Researcher: How can a small helical binder grip a site where hydrophobic side chains and exposed backbone lie among charged residues? The target is a bacterial carboxymuconolactone decarboxylase family protein.

Its sequence is: MPSQELPSHYLYERQEHREFIDAVEHLGKVVRKAGPIEEKSAHLIQLAAAIAIDSEGAAHSHVRRALACGASPEEIFHSIILLTSTLGYPTVSKALSWAEDVIPGRGDGADAMSQSPSQDLH

The starting 70-residue minibinder is: SARRLIAQFEEVRDAFKRLARENGGNEILKADAKYLNVVISFARKGKVTLRAQRKLLKDLTGILRAFQAQ

Backbone model:
């Protein structure tokens, strides 16, 4: 939270945004319950959407939520790889790296999915 | 050591659970606690390198602190 020295106009905007954010969160719950798609699959679909809009934070969140709902690392990686014919390899390659940030991998899994290791993106 | 890192993951998971209860059963915080159970399970099976465990612990601790600061 920002400091308590916020102007009253800013506090009004926060309050207004709070109601909007609550409505967006409620909509998320409603849409996930609107049909027969299991919660795990819903998060994989939402992961695909996060990747398409280039949102690393949303992608991280949906990977964690998918794992929390019982998705395996293999299911998550396959969901991302499926996007190659739709979004293109460079987008998918970046998304695989995002998923690796949060998937608990062992030995060869996490490191093997990184292309070349020590990054010198100078 | 691996045992110490797993204990730290358990502490962070329990903190997410407590924070979720304090915030009306917040679904995001509950999901983070469940995700930590997945991480702990993989670590106990030797399926997460110590390097990866340290990174995940740092990242999750950072997320926890961001929620606590609100």
């Amino acid at each position: 939270m920002p400091s308590q020295e916020l102007p009253s106009h800013y506090l009004y905007e926060r309050q207004e945004h709070r109601e909007f954010i609550d409505a967006v969160e409620h909509l998320g719950k409603v849409v996930r319950k609107a049909g027969p798609i299991e919660e795990k699959s819903a998060h994989l679909i939402q992961l695909a959407a996060a990747i398409a809009i280039d949102s690393e934070g949303a992608a991280h969140s949906h990977v964690r939520r998918a794992l929390a709902c019982g998705a395996s690392p293999e299911e998550i990686f396959h969901s991302i790889i499926l996007l190659t014919s739709t979004l293109g390899y460079p987008t998918v390659s970046k998304a695989l790296s995002w998923a690796e940030d949060v998937i608990p991998g062992r030995g060869d899994g996490a490191d093997a999915m990184s292309q070349s290791p020590s990054q010198d993106l100078h | 050591s691996a045992r110490r890192l797993i204990a730290q993951f358990e502490e962070v998971r329990d903190a997410f659970k407590r924070l979720a209860r304090e915030n009306g059963g917040n679904e995001i915080l509950k999901a983070d606690a469940k995700y930590l159970n997945v991480v702990i399970s993989f670590a106990r099976k030797g399926k997460v390198t110590l390097r990866a465990q340290r990174k995940l612990l740092k990242d999750l601790t950072g997320i926890l602190r961001a929620f606590q600061a609100q």

Modeller: All structures and binding effects here are computed, not measured. On the binder's second helix, Tyr35 rests against target Arg64, Leu67 and Val102 and hydrogen-bonds to the Val102 backbone. Binder Val39, Phe42 and Val48 gather around target Pro104, while binder Asp32 forms a salt bridge with target Arg64.

Researcher: With that as our working design, would the Tyr35Phe+Gln70Met mutant bind better or worse?

Modeller: Far worse, by prediction. Phenylalanine keeps the ring but lacks the hydroxyl that bonds to target Val102, while Gln70, at the binder's tip, has no lasting contact to lose. No reliable pose emerges, so blaming the hydroxyl is an inference.

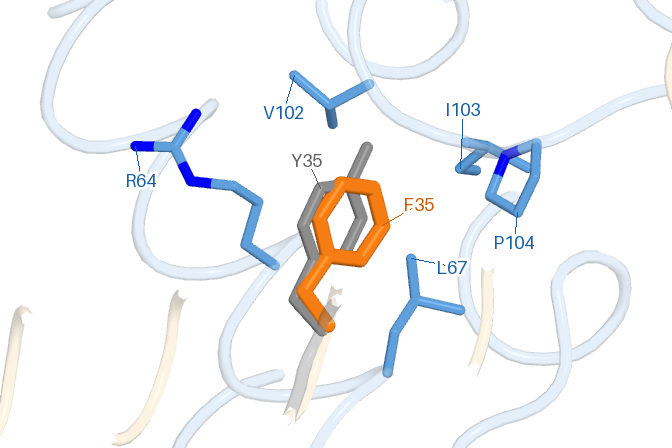
Tyr35Phe is overlaid on the working pose near target Arg64, Leu67 and Val102, with the old side chain gray, the new orange and target residues blue. Only one of the repeated predictions is pictured each time, with dashes for its possible hydrogen bonds; a bond that most other predictions lack is treated as absent in the text.

Researcher: Is binding worse or better with Tyr35Leu+Ile63Tyr?

Modeller: Predicted binding is much worse, with no dependable placement. Leucine is hydrophobic but has neither ring nor hydroxyl. Ile63, on helix 3, only grazes target Arg64, though added bulk there could also matter.

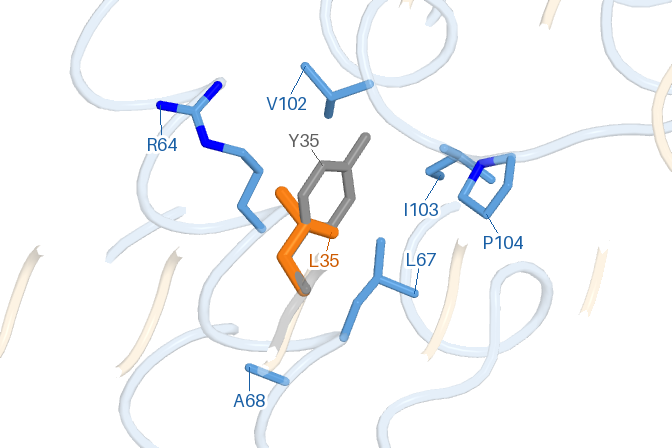
Tyr35Leu is overlaid on the working pose near target Arg64, Leu67 and Val102.

Researcher: What happens to affinity with Tyr35Glu+Asp59Lys?

Modeller: Computed affinity falls sharply, and the pose is uncertain. Asp59 on helix 3 has no regular target partner, so I suspect the glutamate, which puts a charge where the ring meets target Leu67 and Val102.

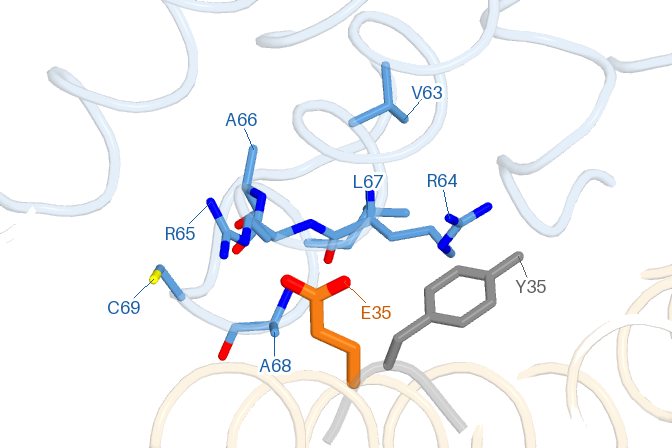
Tyr35Glu is overlaid on the working pose beside target Arg64, Leu67 and Ala68.

Researcher: Would Tyr35Asp+Ala69Trp help or hurt?

Modeller: It is predicted to hurt badly, leaving no trustworthy pose. Aspartate is short and, when charged, cannot donate a hydrogen bond as tyrosine does. Ala69, late in helix 3, has no stable contact, but tryptophan's effect there cannot be separated out.

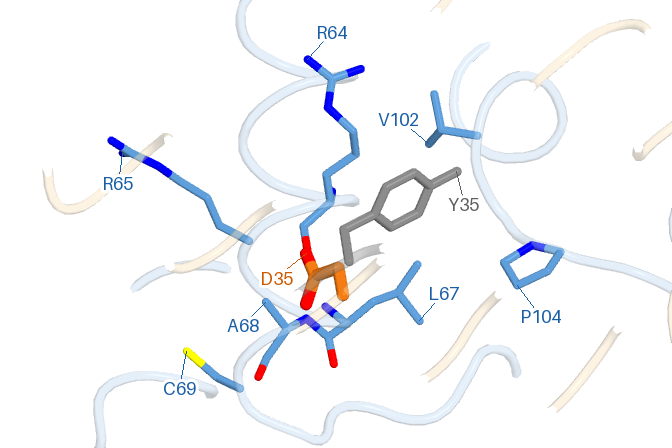
Tyr35Asp is overlaid on the working pose near target Arg64, Leu67 and Val102.

Researcher: Would Tyr35Trp+Lys55Tyr bind better or worse than the working design?

Modeller: Far worse in the model, which cannot place it reliably. Tryptophan is aromatic but may be the wrong shape to reproduce tyrosine's packing and hydrogen bond. Replacing Lys55, which brushes target Asp101 from helix 3, may contribute.

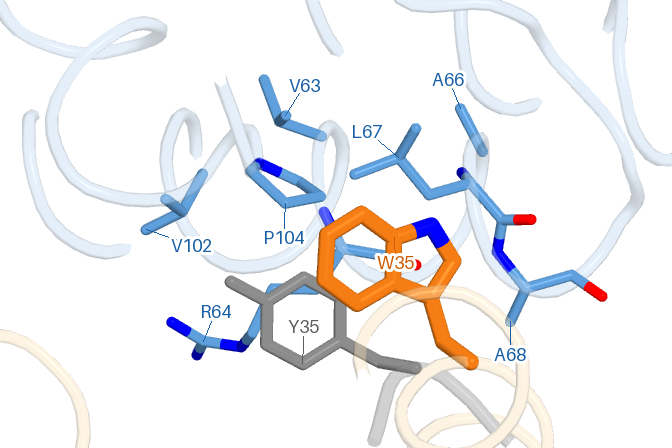
Tyr35Trp is overlaid on the working pose near target Arg64, Leu67 and Val102.

Researcher: Is binding worse or better with Gln70His?

Modeller: Neither; predicted binding is about unchanged. Histidine lies against target Gln15, where glutamine has no steady partner, but the pose shifts and binder Leu56 leaves target Val102. These may cancel out. We keep the starting design.

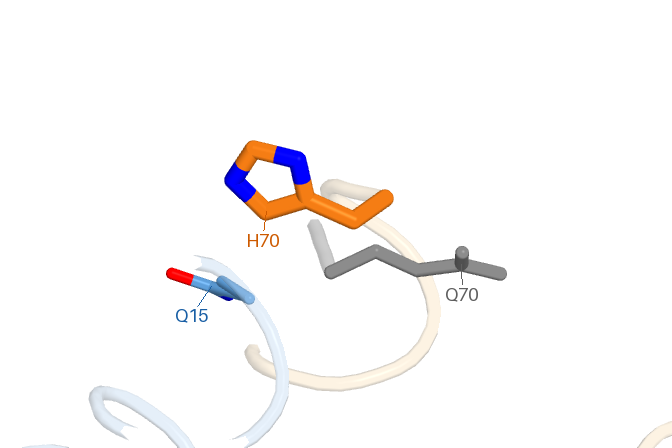
Gln70His is shown near target Gln15, with the old binder laid onto the new pose.

Researcher: What happens to affinity with Glu27Trp+Ala31Leu?

Modeller: Expected affinity drops steeply. Both sit on helix 2, Glu27 against target Lys29 and Ala31 just reaching target Arg65 and Ala68. Losing an acid and adding hydrophobic bulk probably suits this basic patch poorly, though there is no credible pose to check.

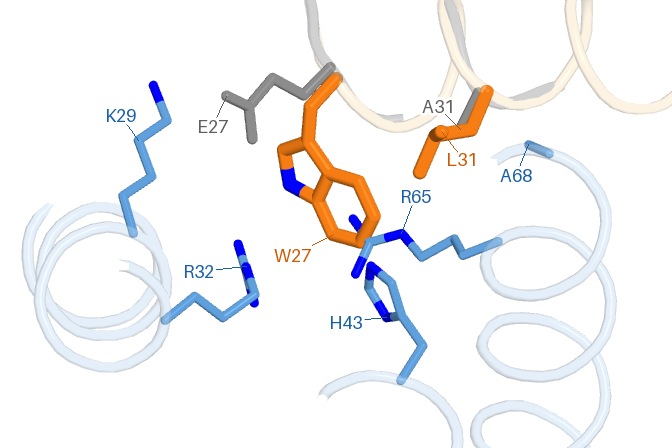
Glu27Trp+Ala31Leu is overlaid on the working pose near target Lys29, Arg65 and Ala68.

Researcher: Would Ala52Lys help or hurt?

Modeller: It helps greatly in the prediction. Alanine at this helix 3 position makes no consistent contact, whereas lysine hydrogen-bonds to the backbone of target Glu100 and Arg106. Its long reach and ammonium group suit exposed carbonyl oxygens, apparently outweighing the loss of binder Leu56's contact with target Val102 as the pose shifts. This becomes the working design.

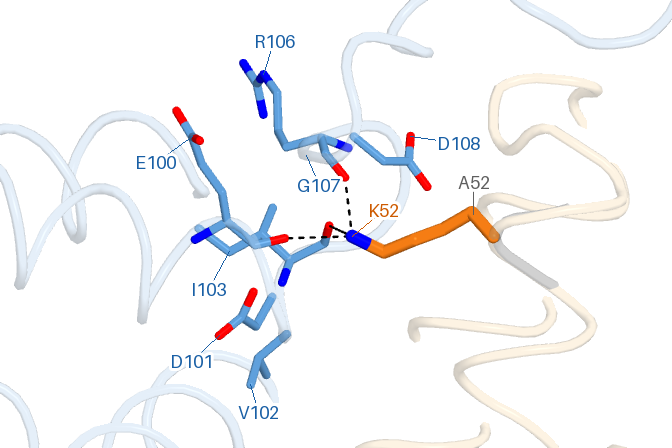
Ala52Lys is shown near target Glu100, Arg106 and Asp108, with the old binder laid onto the new pose.

Researcher: Would Tyr35Phe alone bind better or worse than this working design?

Modeller: Worse, as modelled. The ring still nestles against target Arg64, Leu67 and Val102, but the backbone hydrogen bond disappears. Binder Leu56 gains contact with target Val102 and Pro104 without making up the difference. This single mutation suggests that the hydroxyl itself matters, and Tyr35 stays.

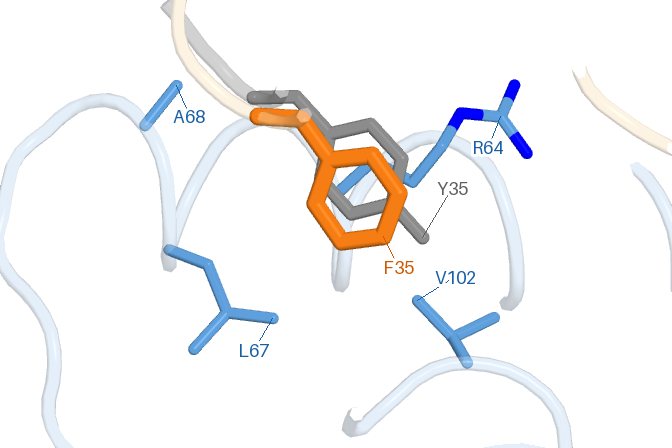
Tyr35Phe is shown among target Arg64, Leu67, Ala68 and Val102.

Researcher: Is binding worse or better with Leu50Tyr?

Modeller: Neither, by prediction, so Leu50 stays. This helix 3 position has no steady target contact with either side chain. In the shifted pose, binder Val38 meets target Leu67 and binder Phe42 meets target Pro73 and Gly105, perhaps offsetting binder Lys52's lost bond to target Arg106.

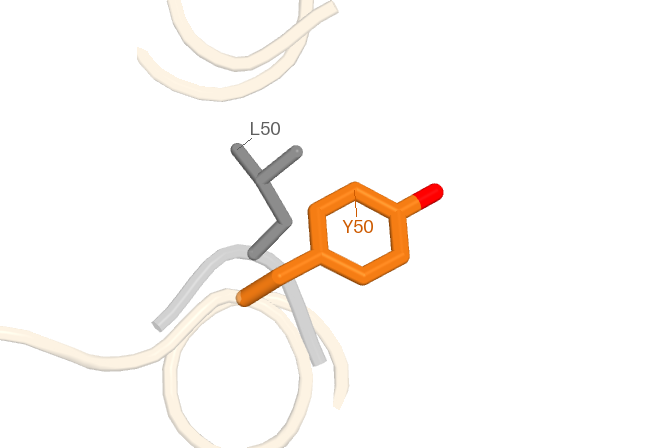
Leu50Tyr is shown with no target residue close enough to draw.

Researcher: What happens to affinity with Glu27Asp+Phe67Arg?

Modeller: Predicted affinity rises. The pose shifts, and Asp27 keeps the contact with target Lys29 while adding a salt bridge to it. On helix 3, Phe67's packing against target Leu11 and Arg14 gives way to a salt bridge between Arg67 and target Glu25. Charge pairing plausibly explains the gain, though neither mutation can take sole credit. Both carry forward.

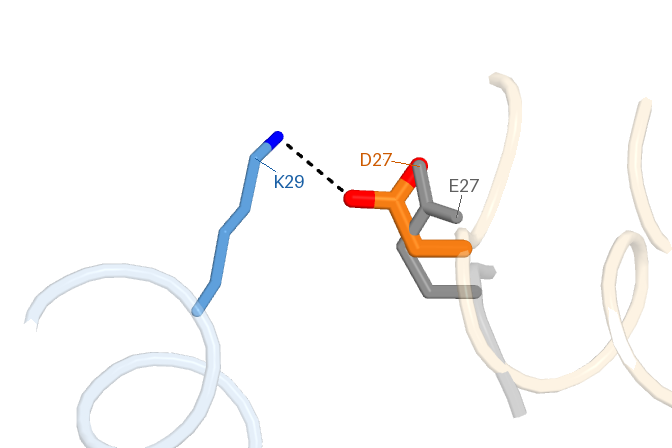
Glu27Asp is shown beside target Lys29.

Researcher: Would Ile63Leu help or hurt?

Modeller: Neither, really, in the model. These similar side chains both just skim target Arg64. The pose moves, bringing binder Arg67 near that same positive residue without an evident net cost. Ile63 stays.

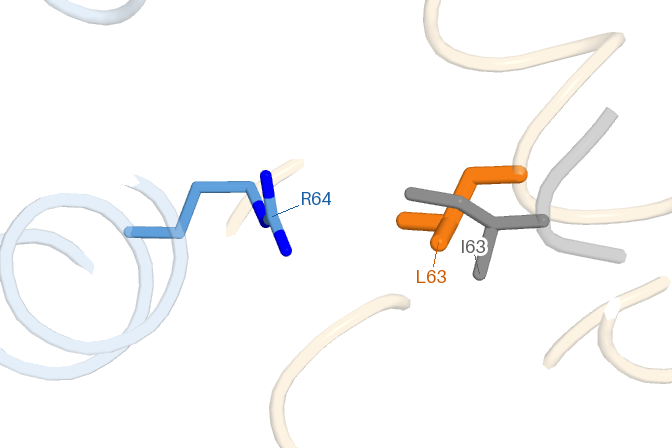
Ile63Leu is shown beside target Arg64.

Researcher: Would the Ala43Met mutant bind better or worse?

Modeller: Its predicted binding is about the same. Although the pose shifts, neither residue engages the target from this spot on helix 2, so the longer chain seems to add nothing. Ala43 stays.

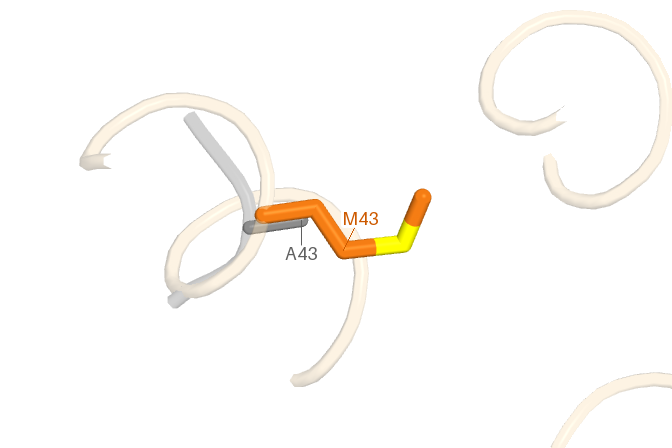
Ala43Met is shown with no target residue within drawing range.

Researcher: Is binding worse or better with Ala2Glu?

Modeller: Computed binding is essentially unchanged. The pose adjusts, but on helix 1 the acid, like the alanine, finds no lasting partner. We keep Ala2.

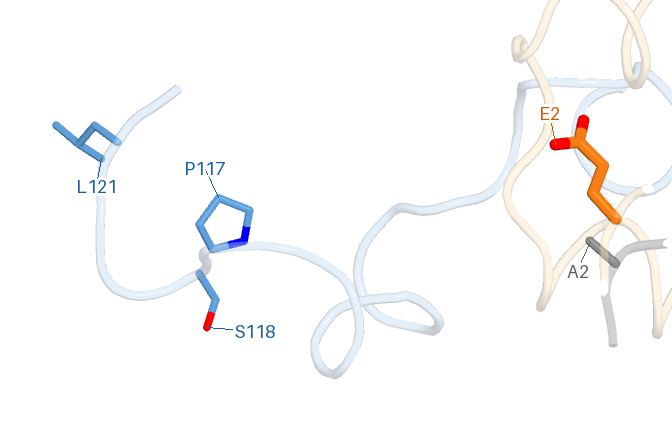
Ala2Glu is shown with target Pro117, Ser118 and Leu121.

Researcher: What happens to affinity with Thr49Tyr+Ala69Arg?

Modeller: Modelled affinity falls. Thr49, in a binder loop, touches and hydrogen-bonds to target Asp108; tyrosine instead lies against target Gly107, Ala112 and Gln115. Position 69, previously unengaged, gains a backbone hydrogen bond to target Arg18. As the pose shifts, binder Lys52 trades its bonds to the backbone of target Asp101 and Arg106 for that of Ile103, binder Asp27 stops packing against target Lys29, and binder Phe42 reaches target Pro73. The disturbed hydrogen bonds may be the cost. Neither mutation is kept.

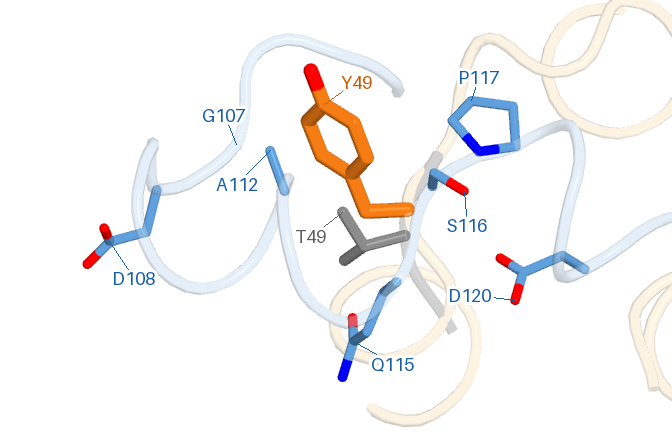
Thr49Tyr is shown near target Gly107, Asp108, Ala112 and Gln115.

Researcher: Would Lys30Ala+Ala31Ser help or hurt?

Modeller: It is expected to help. On helix 2, serine preserves alanine's contact with target Arg65 and adds a hydrogen bond to it, while the shifted pose restores binder Asp32's salt bridge to target Arg64. Position 30 has no steady contact either way, but removing a positive charge near this basic patch could contribute. Both join the working design.

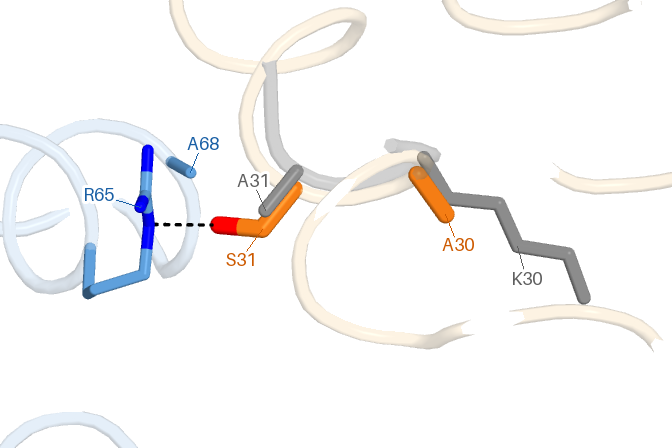
Lys30Ala+Ala31Ser is shown with target Arg65 and Ala68.

Researcher: Would Lys47Leu+Lys52Gln bind better or worse than that?

Modeller: Far worse, the prediction says, with no convincing pose. Loop residue Lys47 only brushes target Gly105, whereas Lys52 bonds to the backbone of target Glu100, Asp101 and Arg106 and leans on Asp108. Shorter, neutral glutamine probably cannot sustain that network, although the two mutations' effects are not separated. Both lysines stay.

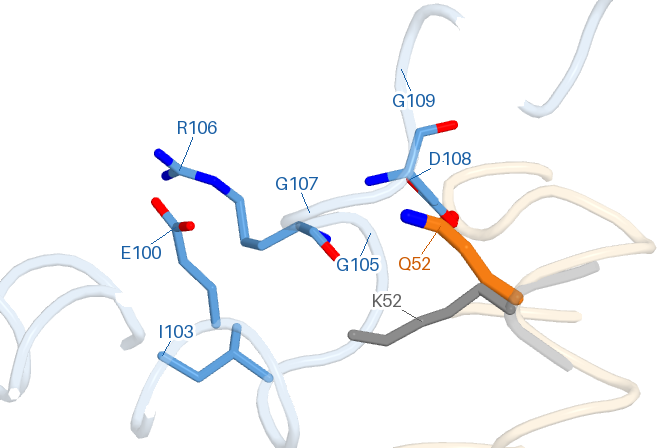
Lys52Gln is overlaid on the working pose near target Glu100, Arg106 and Asp108.

Researcher: Is binding worse or better with Arg3Ser+Ser31Gln?

Modeller: Predicted binding is worse. Position 3 on helix 1 has no stable contact before or after. Gln31 still touches target Arg65 but hydrogen-bonds to target Glu39 instead. The salt bridges from binder Asp32 to target Arg64 and binder Arg67 to target Glu25 vanish, and Arg67 approaches the like charge of target Arg65. The longer side chain may upset the surrounding charge pairs. Neither mutation is kept.

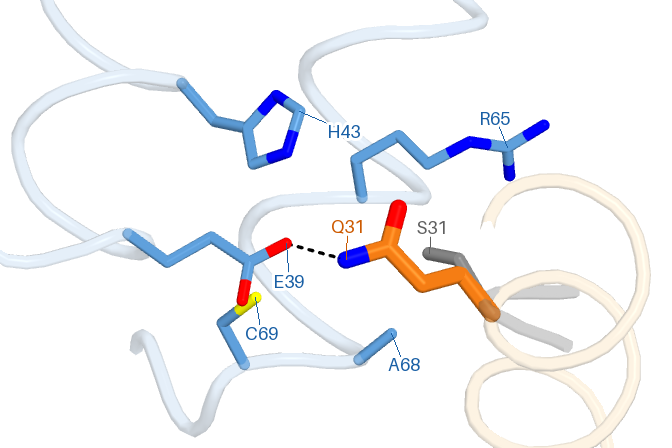
Ser31Gln is shown near target Glu39, His43 and Arg65.

Researcher: Which design is best overall?

Modeller: The one carrying Glu27Asp+Lys30Ala+Ala31Ser+Ala52Lys+Phe67Arg. It is predicted to bind far better than the start, with a confidently modelled interface.

Its sequence is: SARRLIAQFEEVRDAFKRLARENGGNDILASDAKYLNVVISFARKGKVTLRKQRKLLKDLTGILRARQAQ

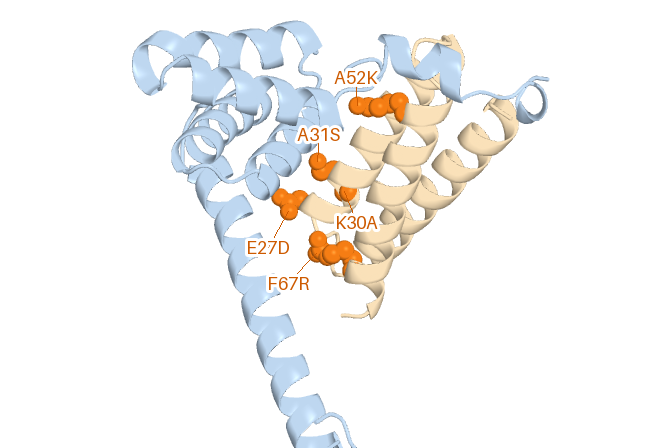
The final complex shows the target in pale blue and the binder in pale orange, with side chains that differ from the start as orange spheres.

Researcher: What does this target want from a binder?

Modeller: The predictions favor side chains that reach its backbone: tyrosine at binder position 35, combining ring packing with a hydrogen bond to target Val102, and lysine at 52, bonding to target Glu100, Asp101 and Arg106. Nearby, the best model has hydrophobic binder Val39, Phe42 and Val48 around target Pro104, and binder Thr49 bonded to target Asp108.

They also favor compact, complementary partners for the basic patch: binder Asp27 against target Lys29, with its salt bridge going to target Arg32 in the final model, binder Ser31 at target Arg65, and binder Asp32 pairing with target Arg64 and Arg65. Binder Arg67 supplies a positive charge for target Glu25.

They argue against replacing binder Tyr35 or Lys52, or adding bulk at 27, 31 or 49, though much of that evidence comes from paired mutations. Single changes at positions with little target contact make little predicted difference.